# Single-residue variants of a nanobody against an HD domain-containing protein

The target was an HD domain-containing protein from Bacillota.

Target sequence: MKEETNRCHRIIRHPLYCSQMDAIAADEKDRIYCGHNLQHALDVARIMRIYNGELALGISTDLIYAAALTHDIGRAVQYRTGIPHDRASAELAEQILPACGFDETETRQIAEAIRHHREYEKGSDISRTLGTLLCRADKESRLCFLCPAADTCKWPDTKKNHQLRI

Starting nanobody, numbered sequentially along the chain: QVQLVESGGGLVQPGGSLRLSCVASGFTVSDYYMNWFRQAPGKEREFVAGVLRNSGSTYYADSVKGRFTVSRDDAKNTVYLQMNSLKPEDTGVYYCKRFDITTLSDLWGQGTQVTVSS

All structures and binding outcomes described here were computed, and none was measured experimentally.

## CDR2 and CDR1 near the target's R87 and E91

The first variant, S to F at position 57 in CDR2, ranked better than the starting design. The serine had only grazed the target's R87, whereas the phenylalanine lay against it, and the binder's I101 gained contact with the target's A88. An aromatic ring offers a broad surface to an arginine side chain, which may explain the gain. F57 was carried into the baseline.

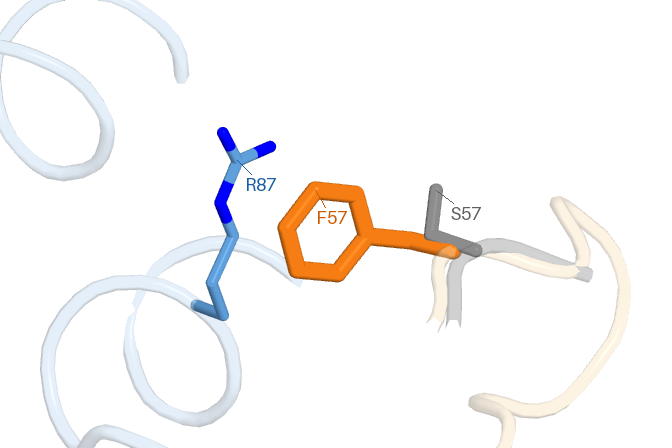
The replacement S to F at position 57 beside the target's R87, with the old side chain in gray, the new one in orange and target residues in blue. Throughout, dashed lines are the polar contacts of just the one model drawn; some don't hold up in repeat predictions, and the text doesn't count them.

Replacing Y with G at position 33 in CDR1 gave a much poorer predicted binder. The tyrosine had touched the target's V77, I83 and E91 and formed a hydrogen bond to E91. With glycine, the complex could not be modelled reliably, probably because no side chain remained to cover this surface.

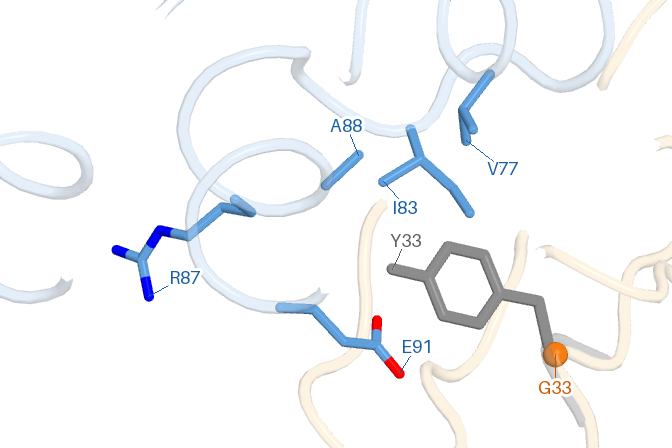
Y to G at position 33, with the target's V77, I83, R87, A88 and E91.

## CDR3 near the target's Q20 and V77

The predicted effect of I to F at position 101 was strongly negative. The isoleucine had nestled among the target's V77, A88 and L92 while its backbone formed a hydrogen bond to Q20. No dependable binding geometry emerged for phenylalanine, whose rigid ring may be too large or the wrong shape for this nonpolar site.

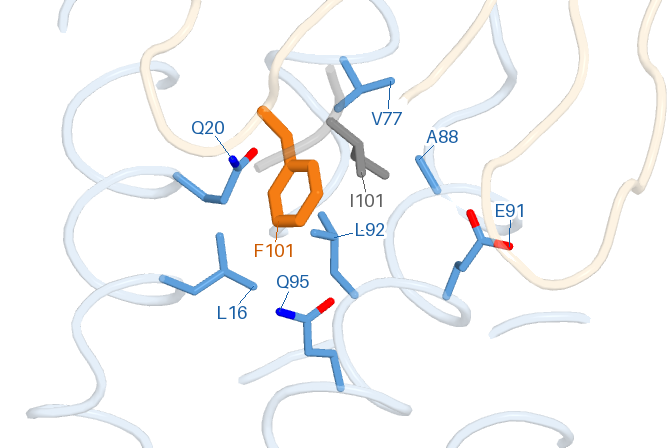
I to F at position 101, with target residues including Q20, V77, A88 and L92.

A variant with L to F at position 104 ranked far worse than the baseline. The leucine had rested against the target's Q20 and R80. The new complex was too uncertain to interpret, so a poor fit of the ring remained only a possible cause.

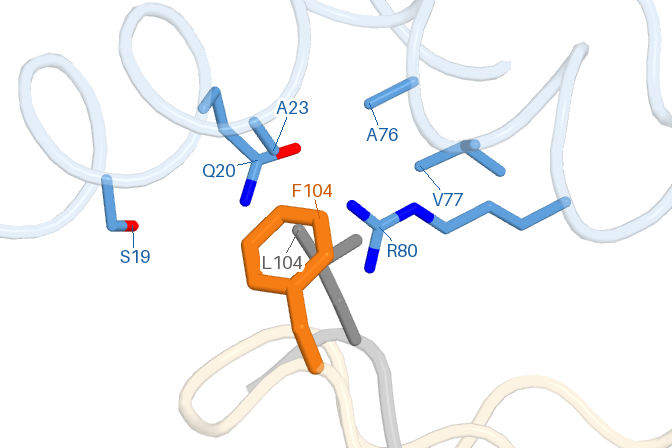
L to F at position 104, with target residues including Q20, V77 and R80.

L to Y at position 104 also ranked far worse. Tyrosine adds a hydroxyl that could suit the target's polar Q20 and R80, but again the nanobody could not be placed with confidence. The baseline kept its leucine.

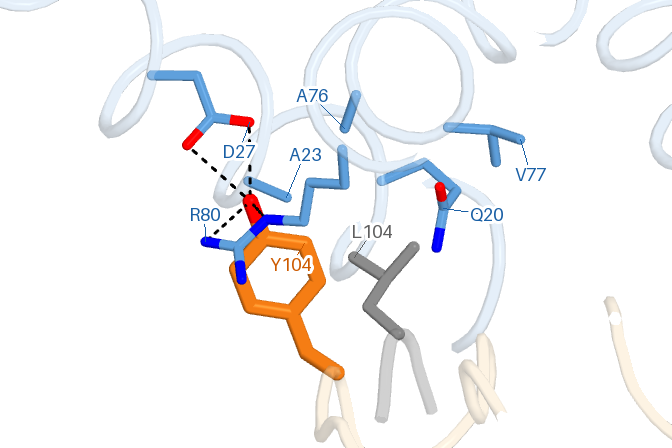
L to Y at position 104, with target residues including Q20, D27 and R80.

## Around the target's T81–I83 segment and L16

Changing L to E at position 52 in CDR2 produced a much better predicted binder. The leucine had contacted the target's I83 and E91. The glutamate still lay against I83 and added a salt bridge to R87, although it sat near the like-charged E91.

Elsewhere, the binder's N35 settled against the target's T81 and formed a hydrogen bond to its backbone. The binder's Y33 and F37 lost contact with the target's V77 and T81, respectively, and its R53 lost a hydrogen bond to the target's Q95. The new polar interactions apparently outweighed these losses and any repulsion. E52 joined F57 in the baseline.

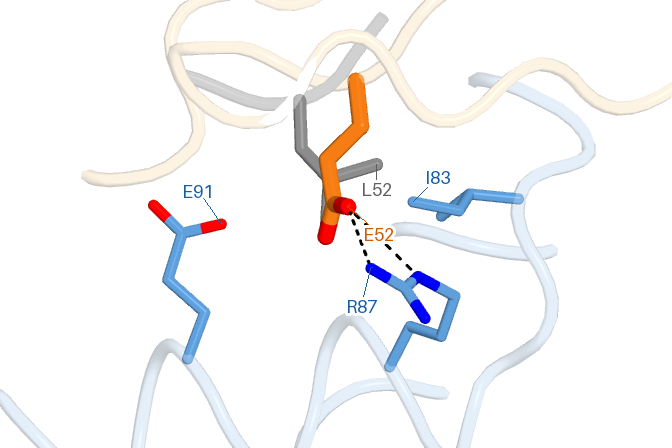
L to E at position 52, with the target's I83, R87 and E91.

With T to V at position 102 in CDR3, the predicted effect was neutral. The threonine had only brushed the target's L16 and Q95, and the similarly sized valine made equally faint contact with these and with S19 and Q20. The hydroxyl seemed to matter little at this peripheral position, and threonine was retained.

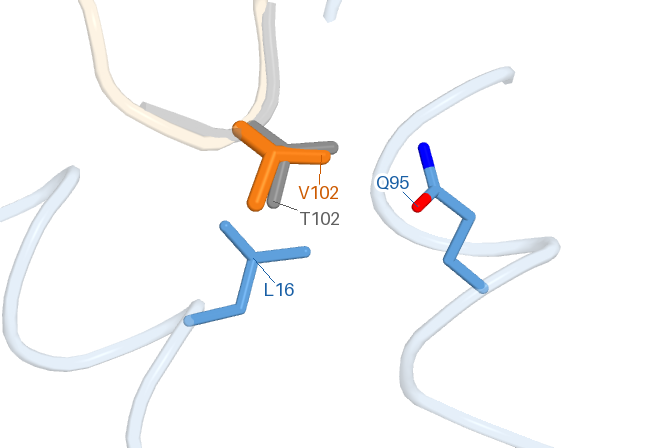
T to V at position 102, with the target's L16 and Q95.

N to T at position 35 in CDR1 had a large negative predicted effect. The asparagine had lain against the target's T81 and bonded to its backbone, but the threonine scarcely reached that residue. The binder's F37 regained contact with T81, while its E52 came away from the target's I83. Threonine's polar group sits closer to the main chain, probably too close to make the same hydrogen bond.

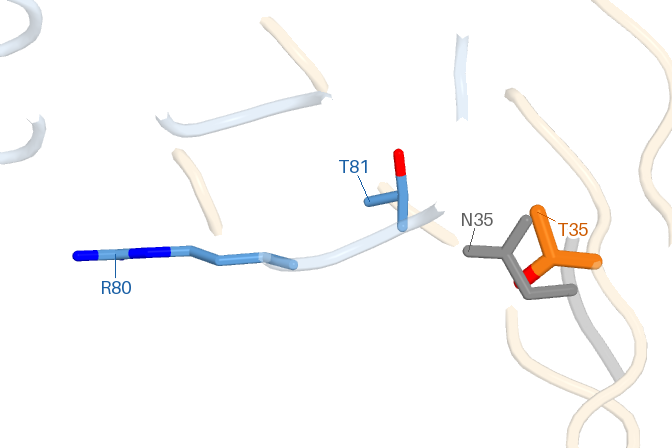
N to T at position 35, with the target's R80 and T81.

The variant carrying E to S at position 52 ranked far worse. Serine lost the salt bridge to the target's R87 and only skimmed I83. The binder's R53 recovered its hydrogen bond to the target's Q95 and its F57 reached I83, while its L104 lost contact with the target's Q20. Removing the negative charge near the target's E91 evidently did not repay the loss of glutamate's reach and charge pairing.

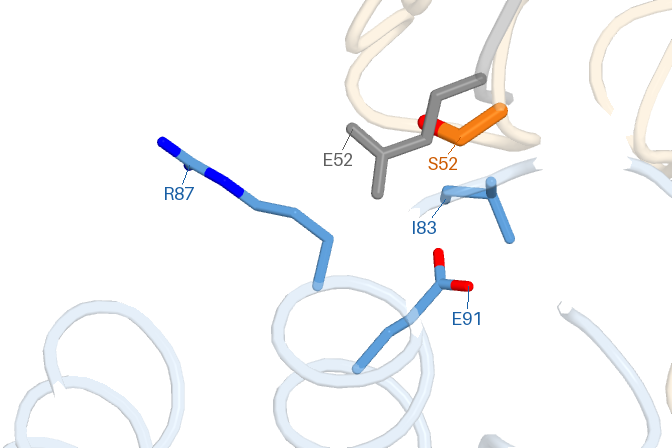
E to S at position 52, with the target's I83, R87 and E91.

## CDR3 near the target's R80 and L92

Replacing L with E at position 104 made a much poorer predicted binder. Where leucine had simply rested on the target's Q20, glutamate formed a hydrogen bond to it and a salt bridge to R80. However, the binder's Y33 lost its hydrogen bond to the target's E91, and its N35 and E52 lost close contact with the target's T81 and I83, respectively. New contacts from the binder's F37, E52 and F99 did not compensate. The local polar gains may have come at the cost of the fit elsewhere.

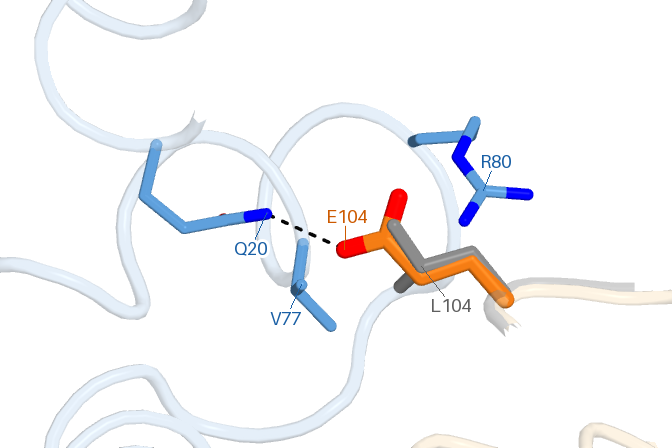
L to E at position 104, with the target's Q20, V77 and R80 and the old binder overlaid on the new pose.

I to G at position 101 ranked far below the baseline. The isoleucine had contacted the target's V77 and L92, and without it no reliable complex was obtained. Glycine could in principle keep the backbone hydrogen bond to the target's Q20, but it leaves the nonpolar site empty and loosens the loop. Together with the phenylalanine result, this suggested a need for a medium-sized aliphatic side chain.

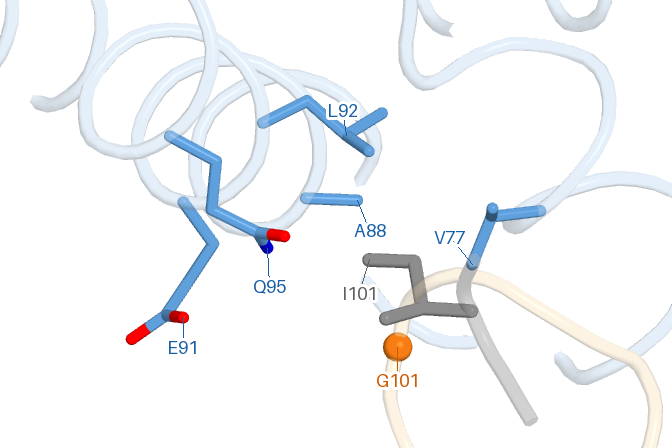
I to G at position 101, with target residues including V77, A88 and L92.

## Along the target's Q20, I83 and E91

For E to V at position 52, the predicted effect was strongly negative. Valine made only marginal contact with the target's I83, R87 and E91 and could form no salt bridge. The binder's N35 also lost its hold on the target's T81, although its T102 moved against the target's L16. Since leucine, serine and valine all fared worse than glutamate, a long acidic side chain appeared to suit this position best.

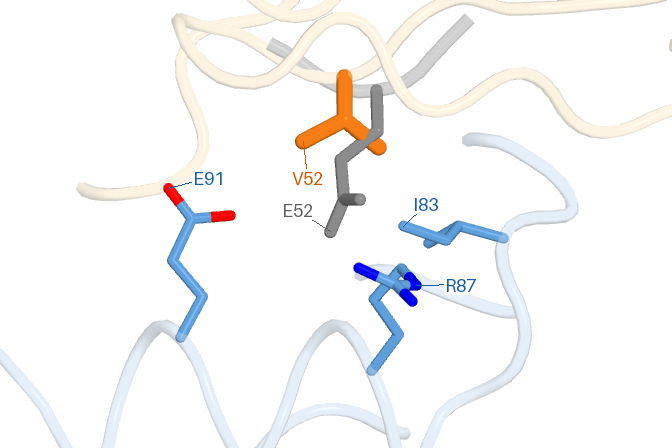
E to V at position 52, with the target's I83, R87 and E91.

R to Y at position 53 in CDR2 yielded a far poorer predicted binder. The arginine had lain along the target's E91 and formed a salt bridge with it, while the tyrosine made hydrogen bonds to E91 and Q95. The binder's Y33 also let go of E91 and touched the target's V77 instead. Neutral hydrogen bonds seemed a poor substitute for the positive charge, which may also have offset the closeness of the binder's E52 to E91.

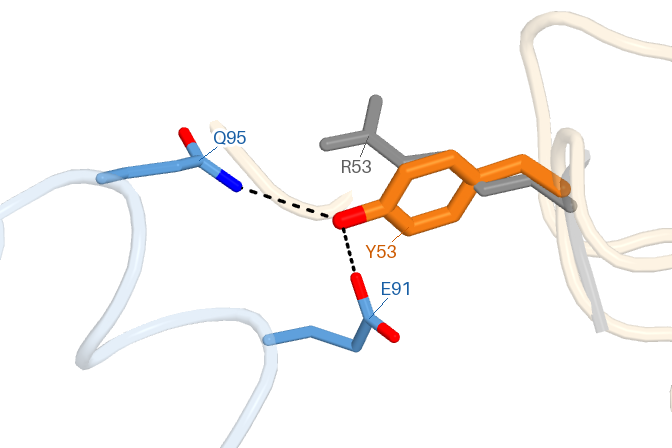
R to Y at position 53, with the target's E91 and Q95.

L to Y at position 104, now made with E52 present, ranked worse than the baseline. This time the ring could be placed: it touched the target's Q20, A23, A76 and R80, and the residue formed hydrogen bonds to Q20 and the V77 backbone. The binder's Y33 gained contact with the target's V77 and T81 but no longer rested on E91. The tyrosine's contacts were richer than leucine's and did not explain the decline.

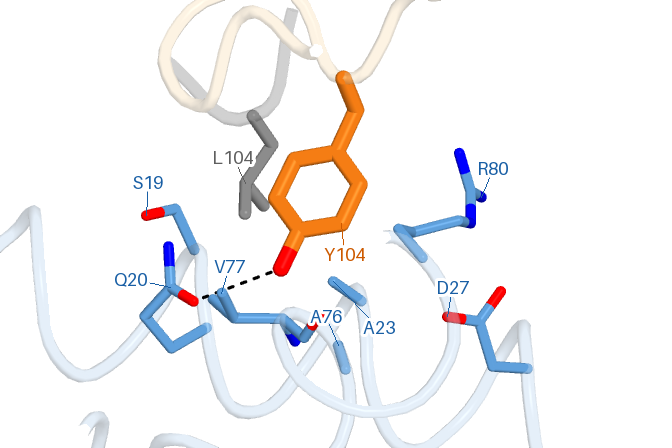
L to Y at position 104, with target residues including Q20, A23, A76, V77 and R80.

The predicted effect of R to D at position 53 was strongly negative. The salt bridge to the target's E91 disappeared, and the nanobody adopted a different pose in which the aspartate paired with the target's R118. Another acidic group beside the binder's E52 and the target's E91 probably made the original arrangement unfavorable.

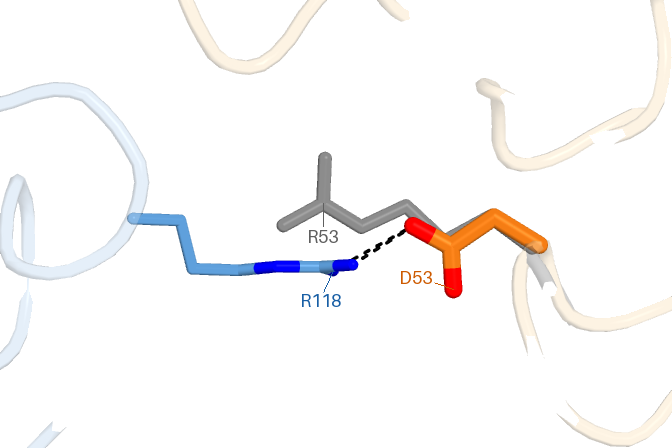
R to D at position 53, with the target's R118 and the old binder overlaid on the new pose.

Y to L at position 33 gave a better predicted binder. The tyrosine had touched the target's I83 and E91 and formed a hydrogen bond to E91, whereas the leucine sat against T81 and I83. The binder's Y59 gained contact with the target's T81 and a hydrogen bond to its backbone, and its T102 met the target's L16. In light of the glycine result, position 33 seemed to need nonpolar bulk more than a bond to E91. L33 was carried forward.

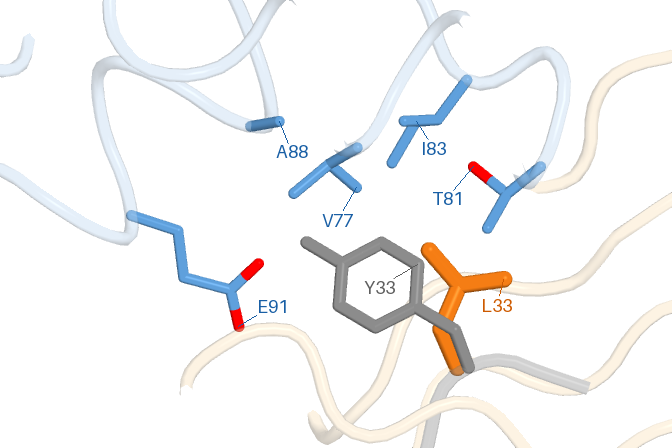
Y to L at position 33, with target residues including T81, I83 and E91.

## The interface as a whole

The best design combined S to F at position 57, L to E at position 52 and Y to L at position 33. It ranked far better than the starting nanobody, and its interface was predicted with confidence.

Final sequence: QVQLVESGGGLVQPGGSLRLSCVASGFTVSDYLMNWFRQAPGKEREFVAGVERNSGFTYYADSVKGRFTVSRDDAKNTVYLQMNSLKPEDTGVYYCKRFDITTLSDLWGQGTQVTVSS

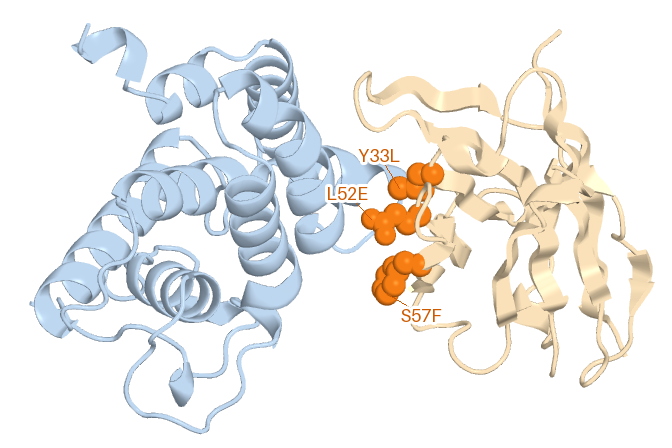
The whole final complex, with the target in pale blue, the binder in pale orange and the side chains that differ from the start as orange spheres.

The predictions favored complementary charges at the target's R87 and E91, supplied by glutamate at binder position 52 and arginine at 53, with an aromatic ring at 57 against R87. Around the target's T81 and I83, they favored leucine at binder position 33 and an asparagine at 35 able to reach the T81 backbone. The binder's F47, Y59, K97 and F99 also engaged the target between V77 and P84, but were never varied.

In CDR3, the predictions favored medium-sized aliphatic side chains: isoleucine at 101 against the target's V77 and L92, and leucine at 104 against its Q20, A76, V77 and R80. Position 102 accepted threonine or valine. They disfavored glycine at 33 or 101, aromatic rings at 101 or 104, glutamate at 104, threonine at 35, and loss or reversal of the charges tested at 52 and 53. New hydrogen bonds or salt bridges did not by themselves improve predicted binding when established contacts were lost alongside them.